Designing a minibinder against a bacterial polymerase beta domain protein

The chosen site on this bacterial polymerase beta domain protein poses a mixed chemical problem. Acidic side chains on its helices lie beside a largely hydrophobic loop, whose backbone also has polar groups exposed. A binder must accommodate charge, nonpolar surface and bare backbone within one small area. The structures and outcomes described here all come from computer prediction, and none is a laboratory measurement.

The target sequence is: MNDLDKIILINIIKEQLPNAKICLFGSRARNDNKPKSDIDLAIDIGQKIESQTMSKIKENIEECIIPFTVDIVDINNVQNDFKIQILKDCMVWKI

The starting design, a helical minibinder of 66 residues, is: SEAARLAARLERMKRREPELVREVYVSAERYGLSREYVRRALRAIRERLPRFERYVRRVVAREAAQ

Folding the sequences together gives this model.
């Protein structure tokens, strides 16, 4: 994954959620990923993200040039066990 | 309607495809993207429209049948 992928994804998310905290998690955050592994992102705005907003973000990600599957989750709308696992591995993305 | 919303998205994606292809080549030059990245990006862009169009056709047919 290169810096362009990160820049594009941050811009797409922040267009809808300007104050979002964005964290990489999963295999890429642990550095045990394969070159073609999914990009797993957790978004935190301190409360549940509206479904329509999440759908728009997913739409925009699907319609960009990035050639990887990107999975986004709302950290405030996942089962507690999954939230704990995400927070254990996550790396905050900053430009 | 859901079918109308999806049809509008399909038309937007059709207009965007040539722009996305150009963006891949511009980005490849500017950021030094590998040949593998470029091939994968172009493939993903080309595959999106037929896949989504099939889905839209199913939703349109389902709504028409009610």
């Amino acid at each position: 994954m290169n810096d362009l992928d990160k820049i594009i994804l941050i811009n797409i998310i922040k267009e809808q959620l300007p104050n979002a905290k964005i964290c990489l998690f999963g295999s890429r955050a642990r550095n045990d990923n394969k070159p073609k592994s999914d990009i797993d992102l957790a978004i935190d705005i301190g409360q549940k993200i509206e479904s329509q907003t999440m759908s728009k973000i997913k739409e925009n990600i699907e319609e960009c040039i990035i050639p990887f599957t990107v999975d986004i989750v709302d950290i405030n709308n996942v089962q507690n066990d999954f939230k704990i696992q995400i927070l254990k591995d996550c790396m905050v993305w900053k430009i | 309607s859901e079918a109308a919303r999806l049809a509008a998205r399909l038309e937007r994606m059709k207009r965007r495809e040539p722009e996305l292809v150009r963006e891949v080549y511009v980005s490849a030059e500017r950021y030094g993207l590998s040949r593998e990245y470029v091939r994968r990006a172009l493939r993903a862009i080309r595959e999106r429209l037929p896949r989504f169009e099939r889905y839209v056709r199913r939703v349109v047919a389902r709504e028409a049948a009610q």

At the start, the binder's first helix sets Arg9 and Arg12 against the target's acidic patch of Glu59, Glu62 and Glu63. Binder Leu20, Glu23 and Val24 gather around target Ile65, and binder Tyr31 and Leu33 meet target Leu4. The second helix lies along the target loop running from Cys64 to Phe68. Every change below is made in the binder, on the best design so far.

Trial 1 makes the change Y31W, which is predicted to be tolerated, leaving the design about level. In the first helix, Tyr31 touches only target Leu4, whereas the larger tryptophan ring also reaches Asp3 and Ile7. The extra coverage brings no clear gain, and the starting design stays in place.

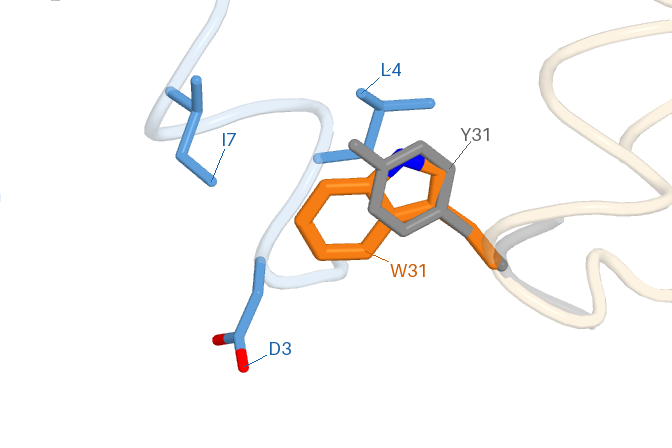
Y31W is shown beside target Asp3, Leu4 and Ile7, with the old side chain gray, the new one orange and target residues blue, as in all the close-ups. Dashes in these pictures mark polar contacts in a single prediction; some don't hold up in repeat predictions, and the text doesn't count them.

In trial 2, A41M gives a poorer predicted binder. Ala41, in the second helix, rests against target Pro67, and methionine extends that contact to Ile65. However, binder Arg48 trades its hydrogen bond with the backbone of target Ile66 for one with Glu63, binder Tyr37 stops nestling against target Asp5, and binder Leu20 leaves target Cys64. The added bulk may unsettle its neighbours, and the change is not kept.

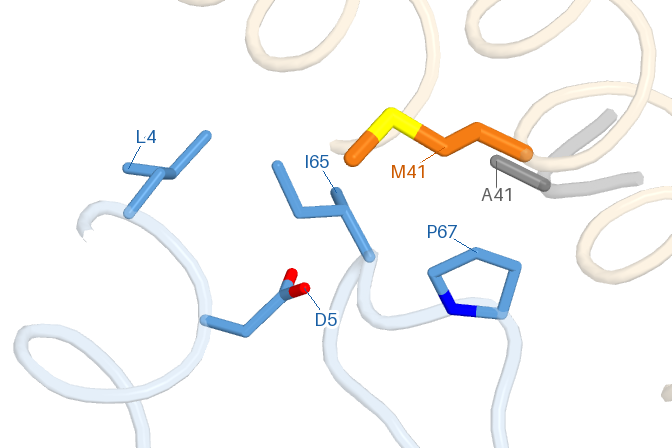
A41M is shown with target Leu4, Asp5, Ile65 and Pro67.

Trial 3 tests R48Y, and the variant comes out far behind in the prediction. From the second helix, Arg48 hydrogen-bonds to the backbone of target Glu62, Cys64 and Ile66. With tyrosine there, the binder cannot be placed reliably, so there are no new contacts to read. Arginine's guanidinium group can donate to several backbone carbonyls at once, which a lone hydroxyl presumably cannot reproduce.

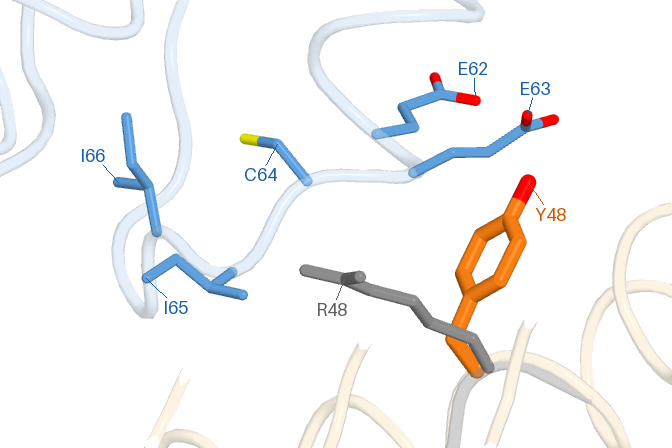
R48Y is overlaid on the earlier design's pose, by target residues Glu62 to Ile66.

Trial 4 introduces Y37H, a change predicted to be severely damaging. Tyr37, early in the second helix, lies against target Asp5 and Pro67 and hydrogen-bonds to Asp5. The histidine variant finds no dependable position on the target. Histidine is also aromatic and polar, but it is probably too short to cover the proline while reaching the aspartate.

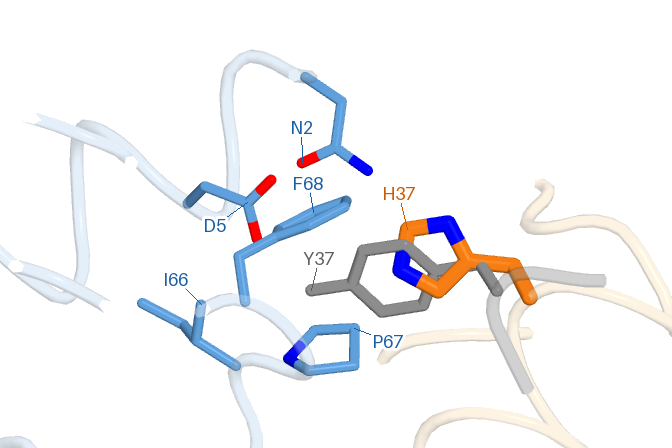
Y37H is overlaid on the earlier design's pose, near target Asp5, Pro67 and Phe68.

Trial 5 combines R5I, L20V and R48N, giving a much poorer predicted binder. Its placement is uncertain. Arg5 has no consistent target partner beforehand, while Leu20 covers target Glu63, Cys64 and Ile65. Valine offers less reach than leucine, and asparagine much less than arginine. Losing Arg48 could suffice, given trial 3, but the effects cannot be separated.

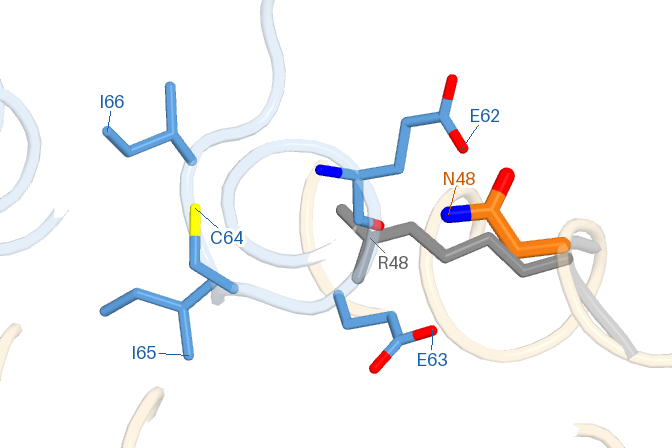
R48N is overlaid on the earlier design's pose, by target residues Glu62 to Ile66.

With L20R, R40V and R48H together, trial 6 falls far behind in the prediction. Again no reliable complex emerges. The changes put a charge next to hydrophobic target Ile65 and remove the arginine at 48. They also shorten Arg40, which lies against target Lys36, Pro67 and Phe68 and hydrogen-bonds to the Pro67 backbone. Any of these could contribute.

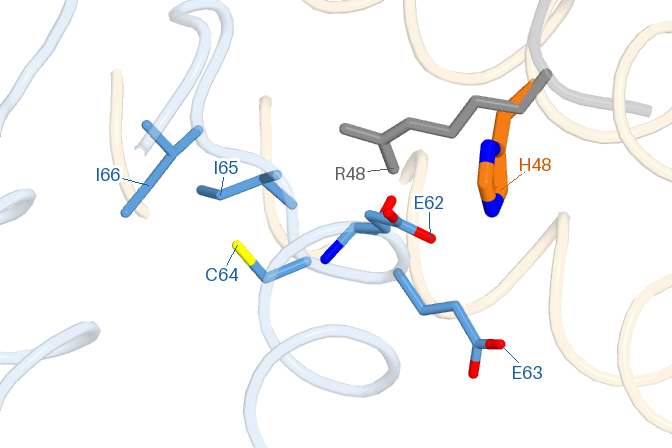
R48H is overlaid on the earlier design's pose, by target residues Glu62 to Ile66.

Trial 7 brings E17L, A28G and R35E, and the set is predicted to be highly damaging. None of the original residues touches the target consistently, yet the variant has no settled binding position. Contacts do not explain this. Glycine might weaken the first helix, or the altered charges might matter, but no change is tested alone.

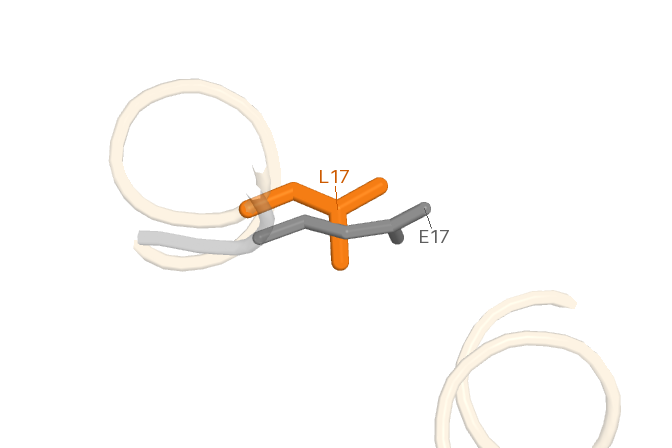
E17L is overlaid on the earlier design's pose, with no target residue close enough to draw.

In trial 8, Y37N yields a far poorer predicted binder. The model cannot dock it with any certainty. Asparagine can hydrogen-bond, but it lacks the ring that tyrosine lays over target Pro67. Together with the histidine result, this suggests that polarity is not enough without tyrosine's length and broad face. The starting design remains the best design so far.

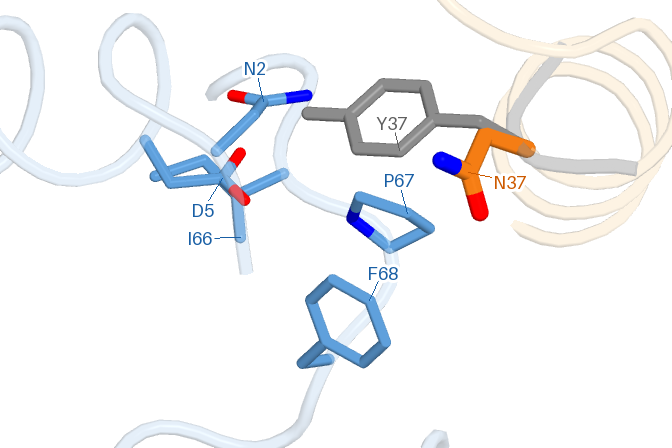
Y37N is overlaid on the earlier design's pose, near target Asp5, Pro67 and Phe68.

Trial 9 combines M13R, Y31W and A41M, and comes out ahead in the prediction. In the first helix, Arg13 keeps methionine's contact with target Glu63 and adds a salt bridge to it. Trp31 and Met41 make the same wider contacts as before. Meanwhile, binder Arg9 loses its salt bridge to target Glu62, binder Arg12 loses its bridge to Glu59, and binder Leu33 eases away from Leu4. Since Y31W alone is neutral and A41M alone is unfavorable, it is tempting to credit M13R. It is never tested alone, however, and the changes may depend on each other. All three are carried forward.

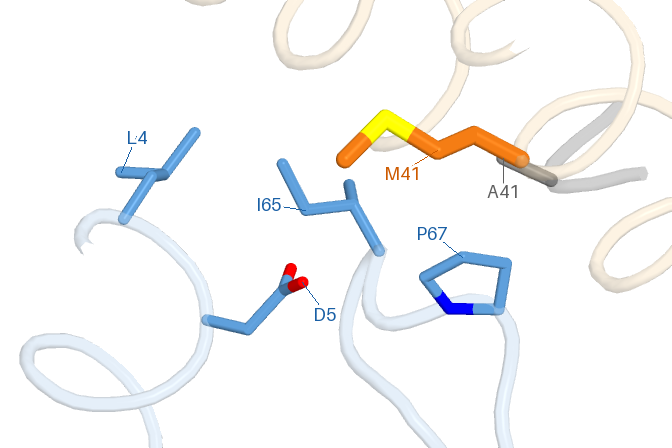
A41M is shown with target Leu4, Asp5, Ile65 and Pro67.

The change in trial 10, R40M, is predicted to be advantageous. By this stage, Arg40 touches only target Phe68. Methionine contacts both Pro67 and Phe68, and its flexible, nonpolar chain plausibly suits those rings better. Binder Tyr37 and Arg48 gain hydrogen bonds to the backbone of target Asn2 and Phe68, respectively. Against that, binder Arg13 loses its salt bridge, and binder Arg43 now sits near the like charge of target Lys36. This variant becomes the best design so far.

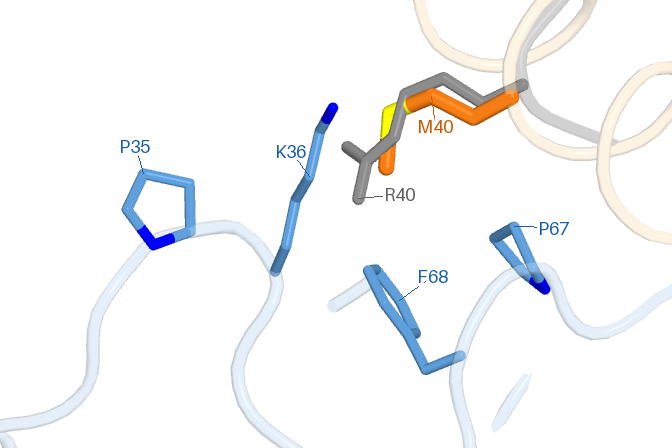
R40M is shown with target Pro35, Lys36, Pro67 and Phe68.

Trial 11 makes R48L, which is predicted to be very damaging. Arg48 now bonds to the backbone of target Cys64, Ile66 and Phe68. Leucine's side chain cannot hydrogen-bond, and the variant loses any clear placement. Although the loop carries hydrophobic side chains, its backbone appears to need a long hydrogen-bond donor here.

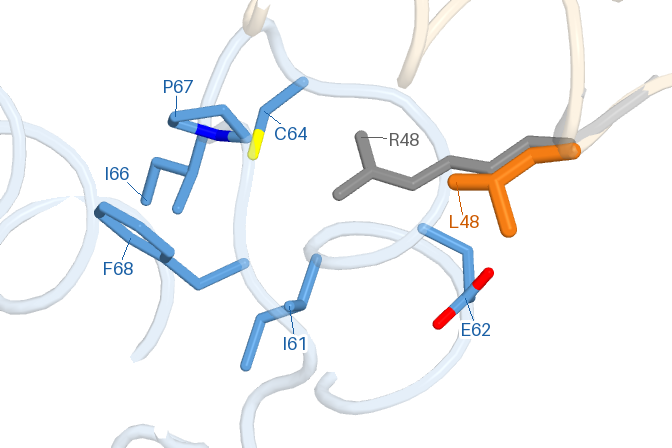
R48L is overlaid on the earlier design's pose, near target Glu62, Cys64, Ile66 and Phe68.

In trial 12, P50E produces a better predicted binder. Neither residue at this second-helix position engages the target consistently, so the effect is probably indirect. Proline interrupts helical hydrogen bonding, and replacing it may steady the helix near Arg48. That arginine gains contact with target Glu62, and binder Arg12 and Arg13 recover salt bridges to target Glu59 and Glu63, respectively. Binder Arg5 loses a bridge it had formed to Glu59, and binder Leu20 leaves Cys64. The change is kept.

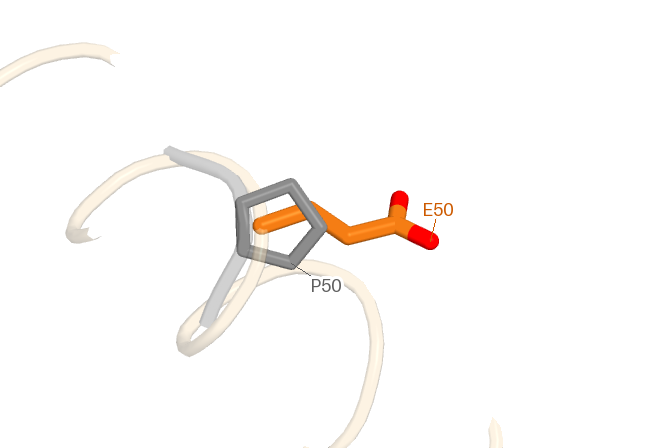
P50E is shown with no target residue close enough to draw.

Trial 13 tries V24M and ends up far behind in the prediction. Val24, in the first helix, sits against target Ile65, but the longer methionine only grazes it. Binder Arg12 and Arg13 also lose their salt bridges to the acidic patch. A compact side chain seems to let this helix seat properly, so valine stays.

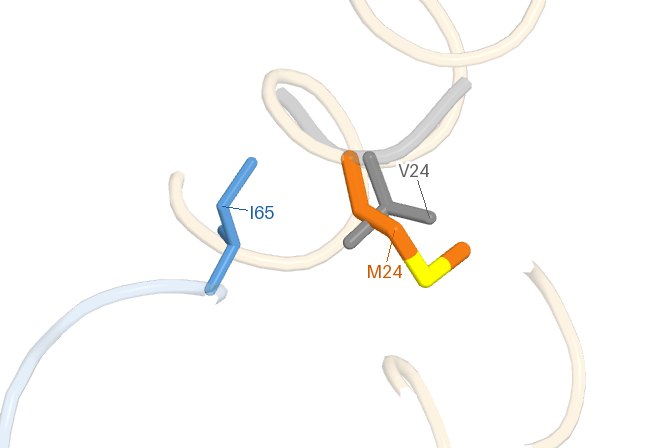
V24M is shown with target Ile65.

Trial 14 joins L33H, Y37F and R51L, and the result is a much poorer predicted binder. No trustworthy arrangement is found. Leu33, in the binder's connecting loop, only brushes target Asn2 and Leu4 beforehand, and Arg51 forms a salt bridge with target Glu62. Phenylalanine keeps the ring at 37 but lacks the hydroxyl for bonding to target Asp5 and the Asn2 backbone. That loss is a plausible cause, though this trial does not isolate it.

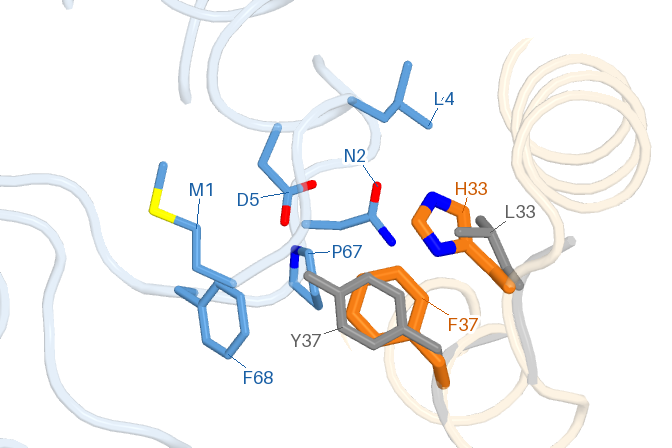
Y37F and L33H are overlaid on the earlier design's pose, near target Asn2, Leu4, Asp5 and Pro67.

In trial 15, R51N is predicted to be tolerated, with little difference either way. Asparagine gives up the salt bridge from the second helix to target Glu62 and makes no lasting contact in its place. That bridge therefore seems dispensable, but with no gain the change is not adopted.

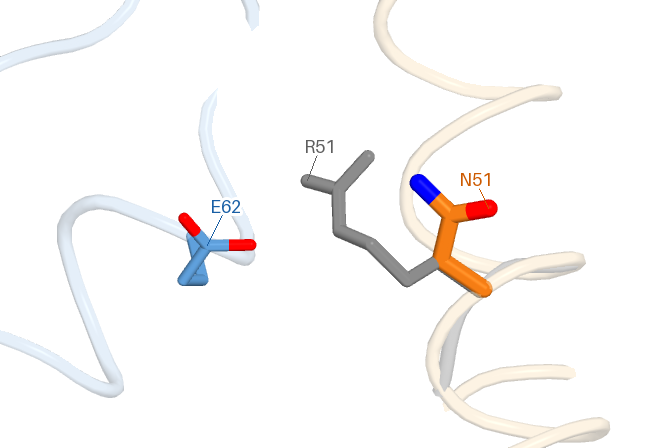
R51N is shown with target Glu62.

Trial 16 makes R9Y, and this variant lands far behind in the prediction. Arg9, in the first helix, lies along target Glu59 and forms a salt bridge with it. With uncharged tyrosine, the binder's position becomes uncertain. Unlike the bridge from Arg51, this pairing appears important, although the ring's bulk could also be to blame.

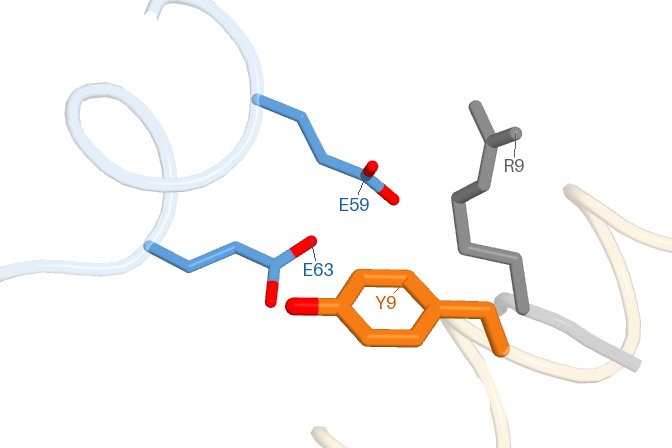
R9Y is overlaid on the earlier design's pose, beside target Glu59 and Glu63.

The best design overall is the one from trial 12, carrying M13R, Y31W, R40M, A41M and P50E. It is a far better predicted binder than the start, and its interface is modelled with confidence.

Its sequence is: SEAARLAARLERRKRREPELVREVYVSAERWGLSREYVRMMLRAIRERLERFERYVRRVVAREAAQ

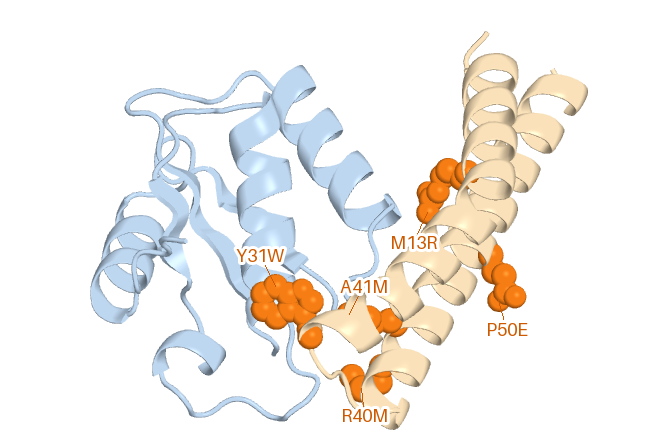
The final complex is shown with the target pale blue, the binder pale orange and the side chains that differ from the start as orange spheres.

For this target, the predictions favor arginine at binder position 48, bonding to the loop backbone, and tyrosine at 37, spanning target Asp5 and Pro67. They favor arginine at 9 opposite target Glu59, with binder Arg12 and Arg13 also meeting the acidic patch. Around the hydrophobic loop, they favor a compact valine at 24 against target Ile65, with binder Leu20 alongside, and methionine at 40 over target Pro67 and Phe68. Trp31 and Met41 widen the binder's nonpolar coverage but come out ahead only when combined with Arg13. Position 51 can do without its charge, and glutamate is preferred to proline at 50. The things to avoid are replacing Arg9 or Arg48, shortening Tyr37, lengthening Val24, and assuming that residues away from the interface can be changed freely.